Substitutions in a helical minibinder against cyanobacterial DNA polymerase subunit beta

The target was DNA polymerase subunit beta from Cyanobacteriota, possibly a single domain of it, with this sequence: MTHSLSPTRVSGGITGNSEHLPEEQRLAPQEFELSVGQIFDRLQTTPEAISNFCHKWQIAELALFGSVLREDFRAEGEDPSDIDVLYLFSAEANYGLEIFEMQEQLETLFDRKVDFVSKKAILNSRNWLRRQNILNSHRIIYHAR

The binder was a three-helix protein of 90 residues that started as: MAKNLTLEERALRYYKKAIKDGKEVLSFFEKNGLVPQFAILYGFAKEELDELEKMVKSGDYRSADAEDEWMDVKLAMKELLSAYEKAKRQ

Predicted complex (target, then binder):
């Protein structure tokens, strides 16, 4: 039986070897696909723990981006990778400085540094490069519906 | 790491740490002549750091704008350092 087959990356007209691409174009590859189990192994937690966290804080959507989704993720060593998280609150949520408590709770849950990033802020940001890189390469791990 | 600090006190500690760490990163690039090589990312990082520092000094750090700026500073420094590390391996 064949498992998931990643399509050969040819979008954008790459023929044969990709010899020299701008760094930004390479930040959103599709050749590497993690299973759900592999994702939660990297997070060092469970879907249930994530669901409980999101329910507690009225988070409608939680996604990952950055190196946690890539082959260059450093799980251990002297400079382990952070976990980059993209959150979207439900419409009724009304928080202020509590986002620091949320980040700290996620850091405990993942046993690792976390960047807890607002999807709403990214969508409204003038930093078009960051917005493009994040939104084109994120993976939703919790959705309230 | 629950200390018995108010949320405002915890926020201010986070902002001051991001400013301190960000200044160290930018100083590293400046003192080693790296700014021209990383001009776009350095420019973003410098702008975000200056804005957060302005908000903290003016007392305007309770707003959602300050939280967003704080995260922008952290991301900008990570992006700058990551670009440097990638270039160093070549």
């Amino acid at each position: 039986m064949t498992h998931s087959l990643s399509p050969t990356r040819v979008s954008g007209g790459i023929t044969g070897n990709s010899e020299h691409l701008p760094e930004e174009q390479r930040l959103a590859p599709q050749e590497f696909e993690l299973s759900v189990g592999q994702i939660f192994d990297r997070l060092q937690t469970t879907p249930e723990a994530i669901s409980n966290f999101c329910h507690k804080w009225q988070i409608a959507e939680l996604a990952l981006f950055g190196s946690v989704l890539r082959e260059d993720f450093r799980a251990e060593g002297e400079d382990p990778s952070d976990i980059d998280v993209l959150y979207l609150f439900s419409a009724e949520a009304n928080y202020g400085l509590e986002i620091f408590e949320m980040q700290e709770q996620l850091e405990t849950l993942f046993d690792r540094k976390v960047d807890f990033v607002s999807k709403k802020a990214i969508l409204n940001s003038r930093n078009w490069l960051r917005r493009q890189n994040i939104l084109n390469s994120h993976r939703i791990i919790y959705h309230a519906r | 790491m629950a200390k018995n600090l108010t949320l405002e006190e915890r926020a201010l500690r986070y902002y001051k740490k991001a400013i301190k760490d960000g200044k160290e990163v930018l100083s590293f690039f400046e003192k080693n002549g790296l700014v021209p090589q990383f001009a776009i990312l350095y420019g973003f990082a410098k702008e975000e750091l200056d804005e957060l520092e302005k908000m903290v000094k003016s007392g305007d750090y309770r707003s959602a704008d300050a939280e967003d700026e704080w995260m922008d500073v952290k991301l900008a420094m990570k992006e700058l350092l990551s670009a440097y590390e990638k270039a160093k391996r070549q």

Nothing was measured in a laboratory: both the structures and the effect of each substitution were predicted by computation.

The site on the target included a hydrophobic patch at L97, I99 and F100 beside E104, a strand from D115 to V117 near the acidic D82 and D84, and the stretch from R126 to R130. The binder's first helix lay against the patch, its second touched target N127, and its third spanned the site. Each candidate was compared with the parent, meaning the best design up to that point.

K74->L + K78->N, in the binder's third helix, was computed to be strongly unfavorable. K74 had formed a salt bridge with target D115, and K78 with target D82, D84 and D115. The candidate could not be placed reliably, so its contacts were unknown. Removing both positive charges opposite an acidic cluster was a plausible cause.

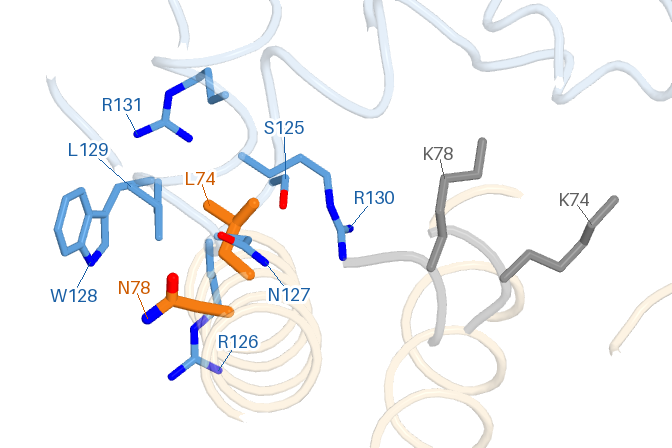
K74->L + K78->N is laid onto the parent's pose, with old side chains gray, new ones orange and target residues S125 to R131 blue. In every panel, a dashed line is a polar contact in that particular model; the text follows the consensus of the predictions, so the two can differ.

W70->Y + K78->N also came out strongly unfavorable. The smaller aromatic ring still rested on target F100, but N78 gave up the lysine's salt bridges and only grazed target D115. The binder shifted, and its E67 stopped packing against target L97. Neither substitution could be blamed alone.

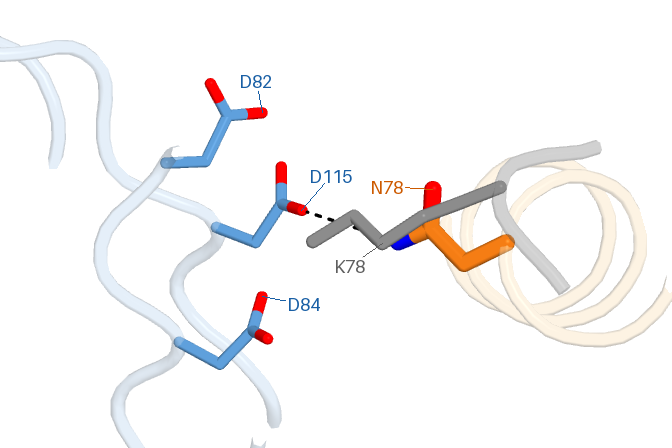
K78->N is shown with target D82, D84 and D115.

S63->N + A76->G was computed to be strongly favorable and became the parent. Loop position 63 had no stable target contact before or after, and position 76, in the third helix, only brushed target R130 in either form. The gains appeared in the second helix, where L41 met target L129, and E48 formed a hydrogen bond to target N127 and a salt bridge with R130. Removing a methyl group may have let the binder settle closer, but the two substitutions were never separated.

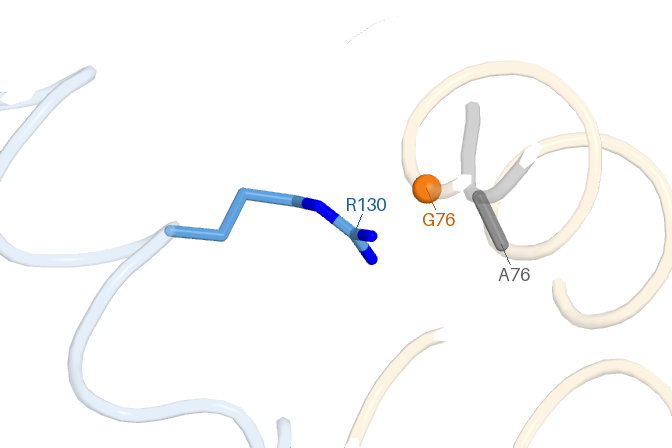
A76->G is shown with target R130.

For F44->N, in the second helix, the computed effect was strongly unfavorable. The phenylalanine had lain against target N127 and W128, whereas asparagine made no lasting contact, and binder L41 lost target L129. In this parent, the ring seemed to help seat the second helix.

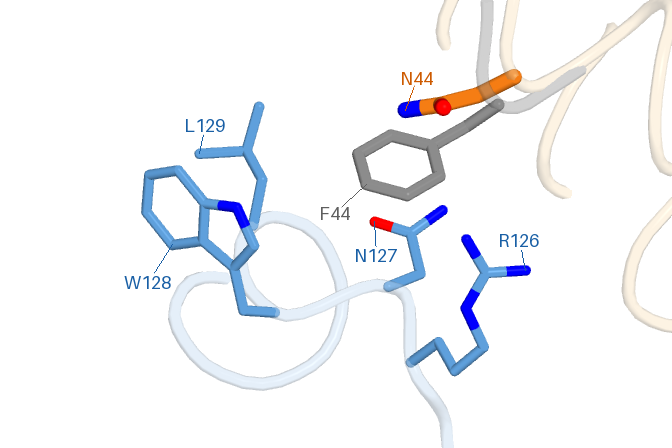
F44->N is shown with target R126 to L129.

F44->Y was computed to be unfavorable, though less severely. Tyrosine stayed against target N127 but exchanged packing on W128 for a hydrogen bond to it. The polar contact apparently did not make up for the nonpolar one.

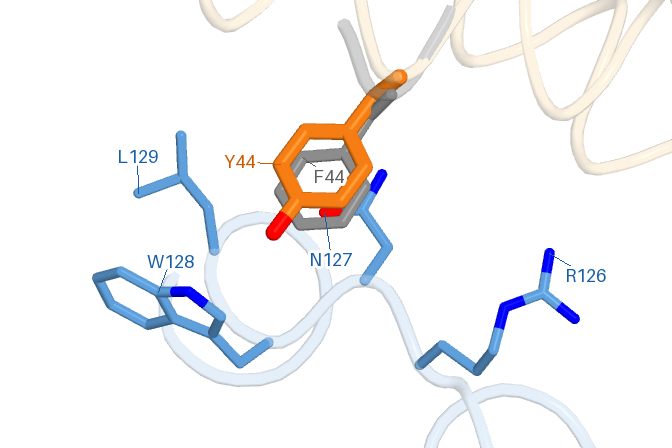
F44->Y appears beside target R126 to L129.

E47->G + M71->L was likewise unfavorable in the prediction. Glycine removed a salt bridge from the second helix to target R126. In the third, methionine had stretched along target D115, F116 and V117, while the shorter, branched leucine reached only F116. Binder L75 picked up target F65 and D115, but L41 left target L129. Either substitution could have carried the cost.

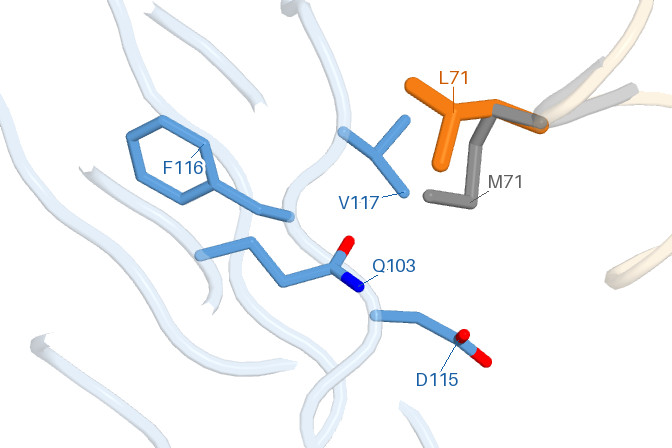
M71->L is shown with target Q103 and D115 to V117.

Y14->V + S82->W was computed to be neutral. In the first helix, valine kept the contact with target F100 but lost the hydrogen bond to E104. Late in the third, tryptophan skimmed the target's L27, R70 and D72, where serine had made no stable contact. The binder shifted, with its L75 gaining target F65 and its A11 losing target L97.

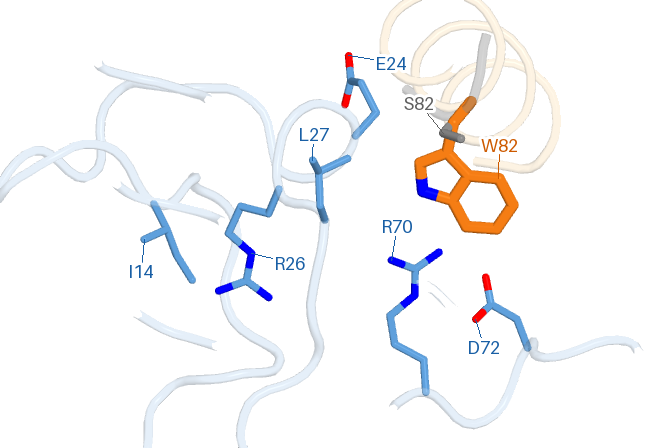
S82->W is shown with target residues including L27, R70 and D72.

R10->Y made little computed difference. This first-helix arginine had formed a salt bridge with target E104, and tyrosine found no steady partner, while binder E67 gained a hydrogen bond to the backbone of target L97. The salt bridge appeared dispensable.

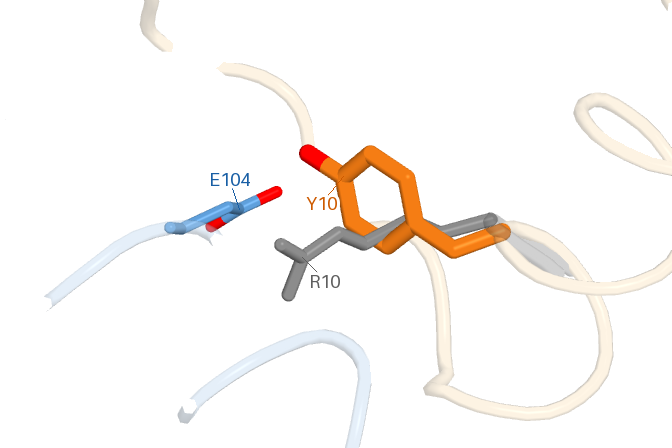
R10->Y is shown with target E104.

The prediction for E48->N + G76->Y was strongly unfavorable. Binder E48 had engaged target N127 and R130, and G76 had sat at the edge of R130; the candidate had no dependable placement. Lost charge, a bulky ring crowding the arginine, or both could have been responsible.

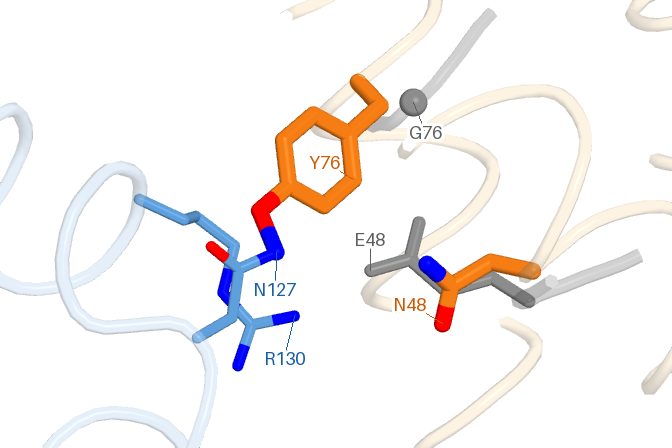
E48->N + G76->Y is shown with target N127 and R130.

L7->V + S82->Y was computed to be level with the parent. In the first helix, V7 kept target L97 and added F100, although binder A11 lost L97. Y82 packed against target L27 and R70, and binder Q37, F38 and I40 reached target E24 or Q25. The wider footprint brought no predicted benefit.

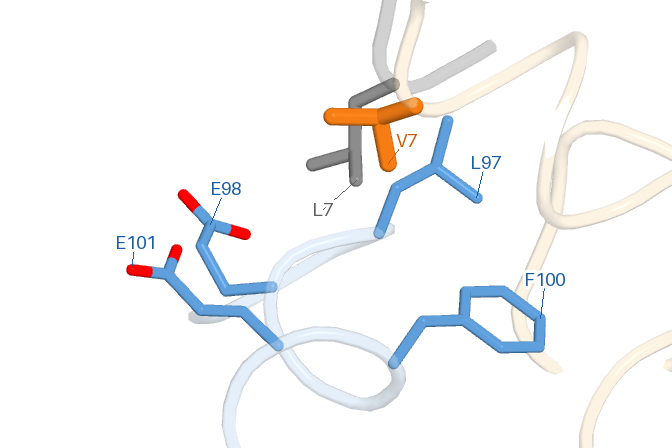
L7->V is shown with target L97, E98, F100 and E101.

K78->N + R89->K came out neutral. Position 89 had no stable target contact in either form, but N78 lost the salt bridges to target D82, D84 and D115. That tolerance suggested the earlier losses involving K78->N had depended on the accompanying substitutions at 74 and 70, or on a parent that lacked the added second-helix contacts.

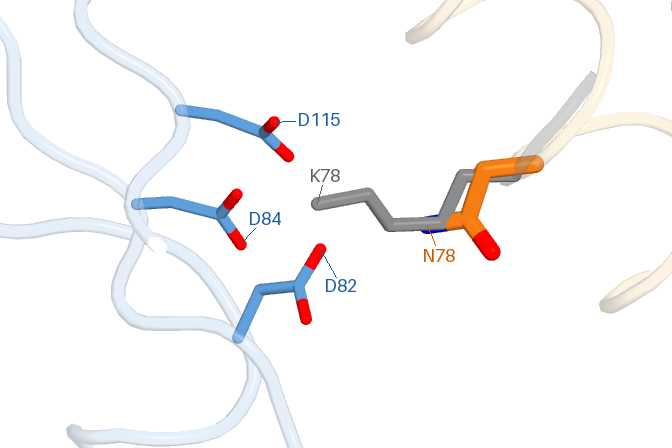
K78->N appears beside target D82, D84 and D115.

Y14->H left the computed result essentially unchanged. Histidine still lay on target F100 without the hydrogen bond to E104, and binder A11 lost target L97. As with valine here, the tyrosine's hydrogen bond seemed unnecessary.

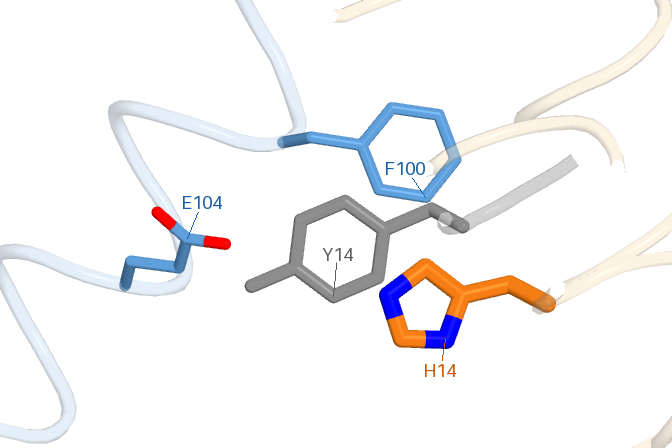
Y14->H is shown with target F100 and E104.

E48->H was computed to be strongly unfavorable. Histidine kept neither the hydrogen bond to target N127 nor the salt bridge with R130. The losses spread, as binder A11, F44 and D68 parted from target L97, W128 and A121, respectively. This single substitution suggested that the glutamate, able both to accept a hydrogen bond and to pair with arginine, helped position the whole binder.

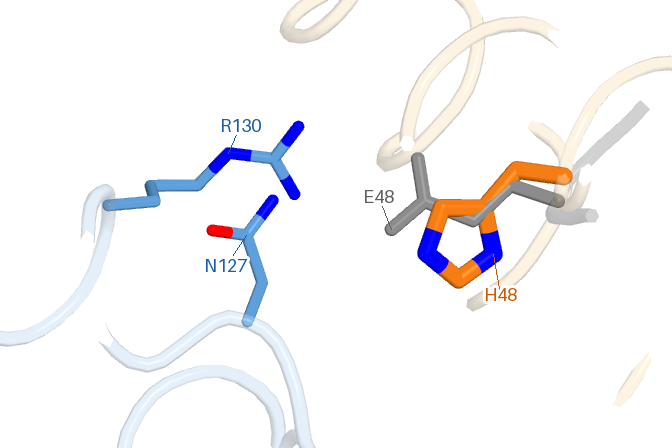
E48->H is shown with target N127 and R130.

E67->H, in the third helix, was computed to be favorable and was carried into the new parent. Glutamate had packed only against target F100, whereas histidine lay against I99, F100 and F116 and formed a hydrogen bond to Q103. A ring with polar nitrogens probably suited this largely hydrophobic spot better than a carboxylate. Binder R10, R62 and L75 gained packing against target E104, L97 and F65, respectively, while A11 lost target L97 and K78 lost its bridge to target D82.

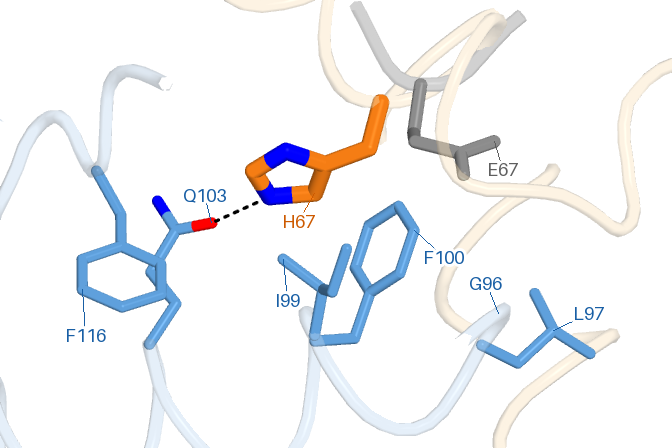
E67->H is shown with target residues including I99, F100, Q103 and F116.

Against this parent, F44->T was computed to be neutral. Threonine gave up the ring's packing on target N127 and W128 and only brushed N127 and R130. Binder E48 lost its hydrogen bond to target N127, and binder D72 its backbone hydrogen bond to target R130, while K74 added packing on target D115. The contacts did not explain why this was tolerated when asparagine and tyrosine had not been, although the parent now carried H67.

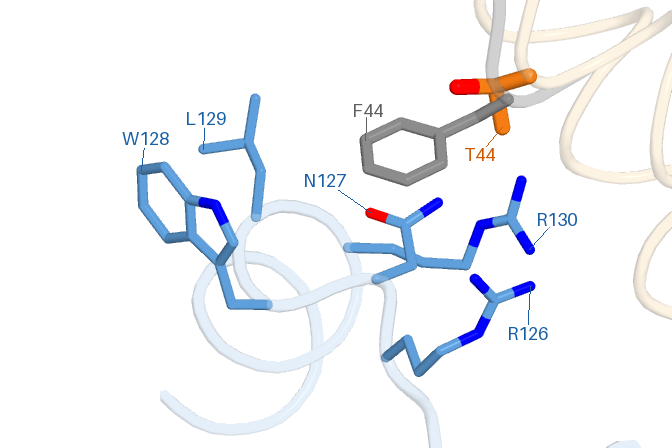
F44->T is shown with target R126 to R130.

L7->I + A64->G had no appreciable computed effect. Like valine, isoleucine kept target L97 and added F100. Position 64, at the start of the third helix, stayed on the fringe of target Y95, G96 and I99, and binder R10 lost its packing on target E104.

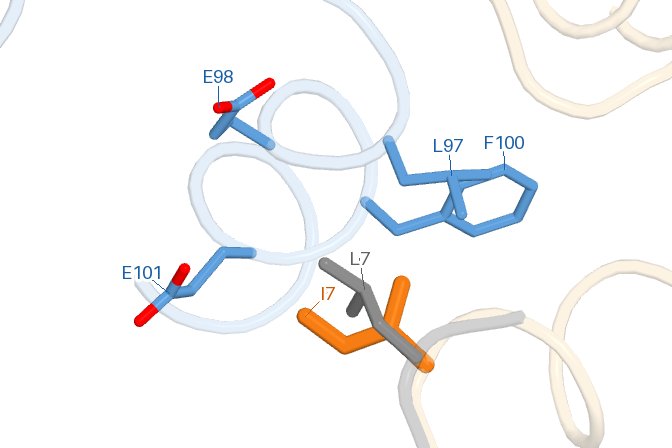
L7->I is shown with target L97, E98, F100 and E101.

L41->D was also neutral in the prediction. The second-helix leucine had rested on target L129, which aspartate scarcely reached, and binder R10 again lost packing on target E104. The hydrophobic contact at 41 apparently mattered little in this parent.

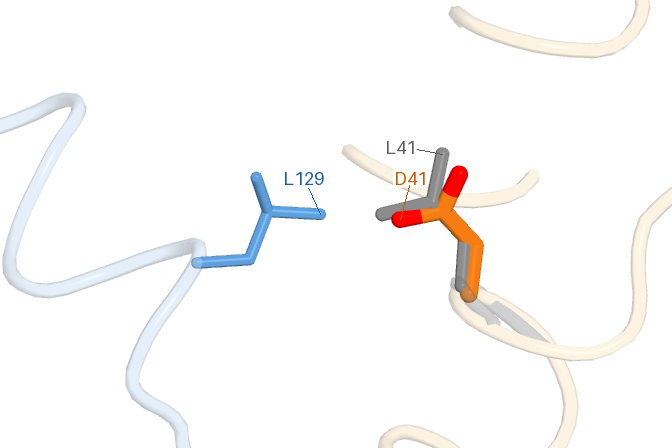
L41->D is shown with target L129.

D72->L, in the binder's third helix, was computed to be about equal to the parent. Leucine lost the salt bridge with target R130 but kept the backbone hydrogen bond. Binder F44 gained packing on target R126 and D68 a hydrogen bond to target Y87, while R10 lost packing on target E104. Binder E48 and E79 may have offered R130 enough negative charge.

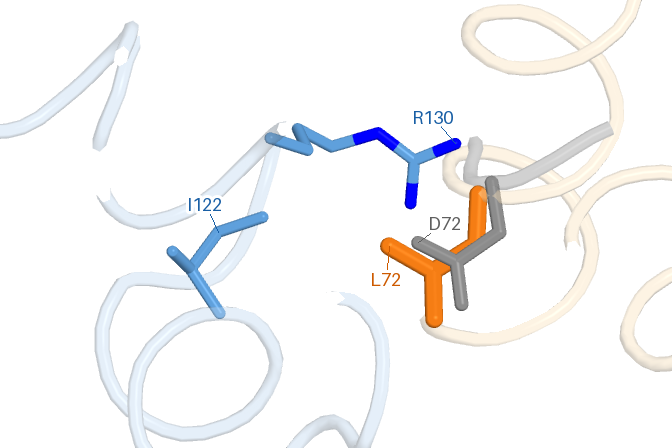
D72->L is shown with target I122 and R130.

The best design carried S63->N + E67->H + A76->G. It was computed to be strongly favorable relative to the start, with a confidently predicted interface, and its sequence was: MAKNLTLEERALRYYKKAIKDGKEVLSFFEKNGLVPQFAILYGFAKEELDELEKMVKSGDYRNADAHDEWMDVKLGMKELLSAYEKAKRQ

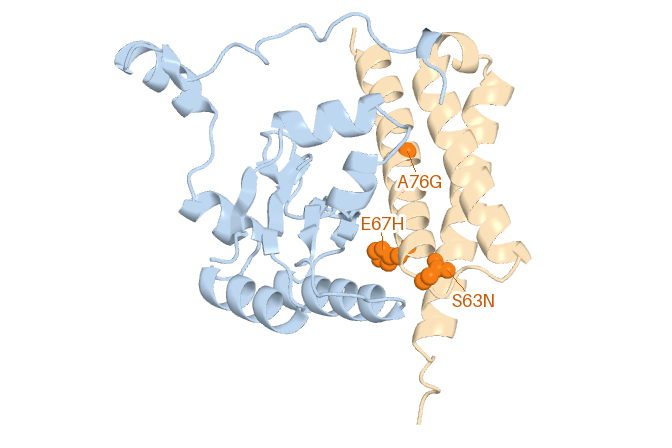
The final complex is shown with the target pale blue, the binder pale orange and the side chains changed by S63->N + E67->H + A76->G as orange spheres.

The predictions favored a binder that covered the hydrophobic patch around target F100 while holding target N127 and R130. The clearest preferences were glutamate at binder position 48 and histidine, a ring able to hydrogen bond, at 67. N63 and G76 were favored as a pair. Phenylalanine was the safest choice at 44, although threonine was tolerated alongside H67. Binder E47, W70, M71 and K74 were worth retaining for charge pairing or packing, though each was changed only together with another residue.

Binder position 7 accepted other branched hydrophobic side chains, and the substitutions at 10, 14, 41, 72 and 82 made little predicted difference, as did K78->N once N63 and G76 were present. The predictions argued against histidine at 48, asparagine or tyrosine at 44, and removing both lysines opposite the target's acidic cluster. They also disfavored the pairs W70->Y + K78->N, E47->G + M71->L and E48->N + G76->Y in the parents where they were tried.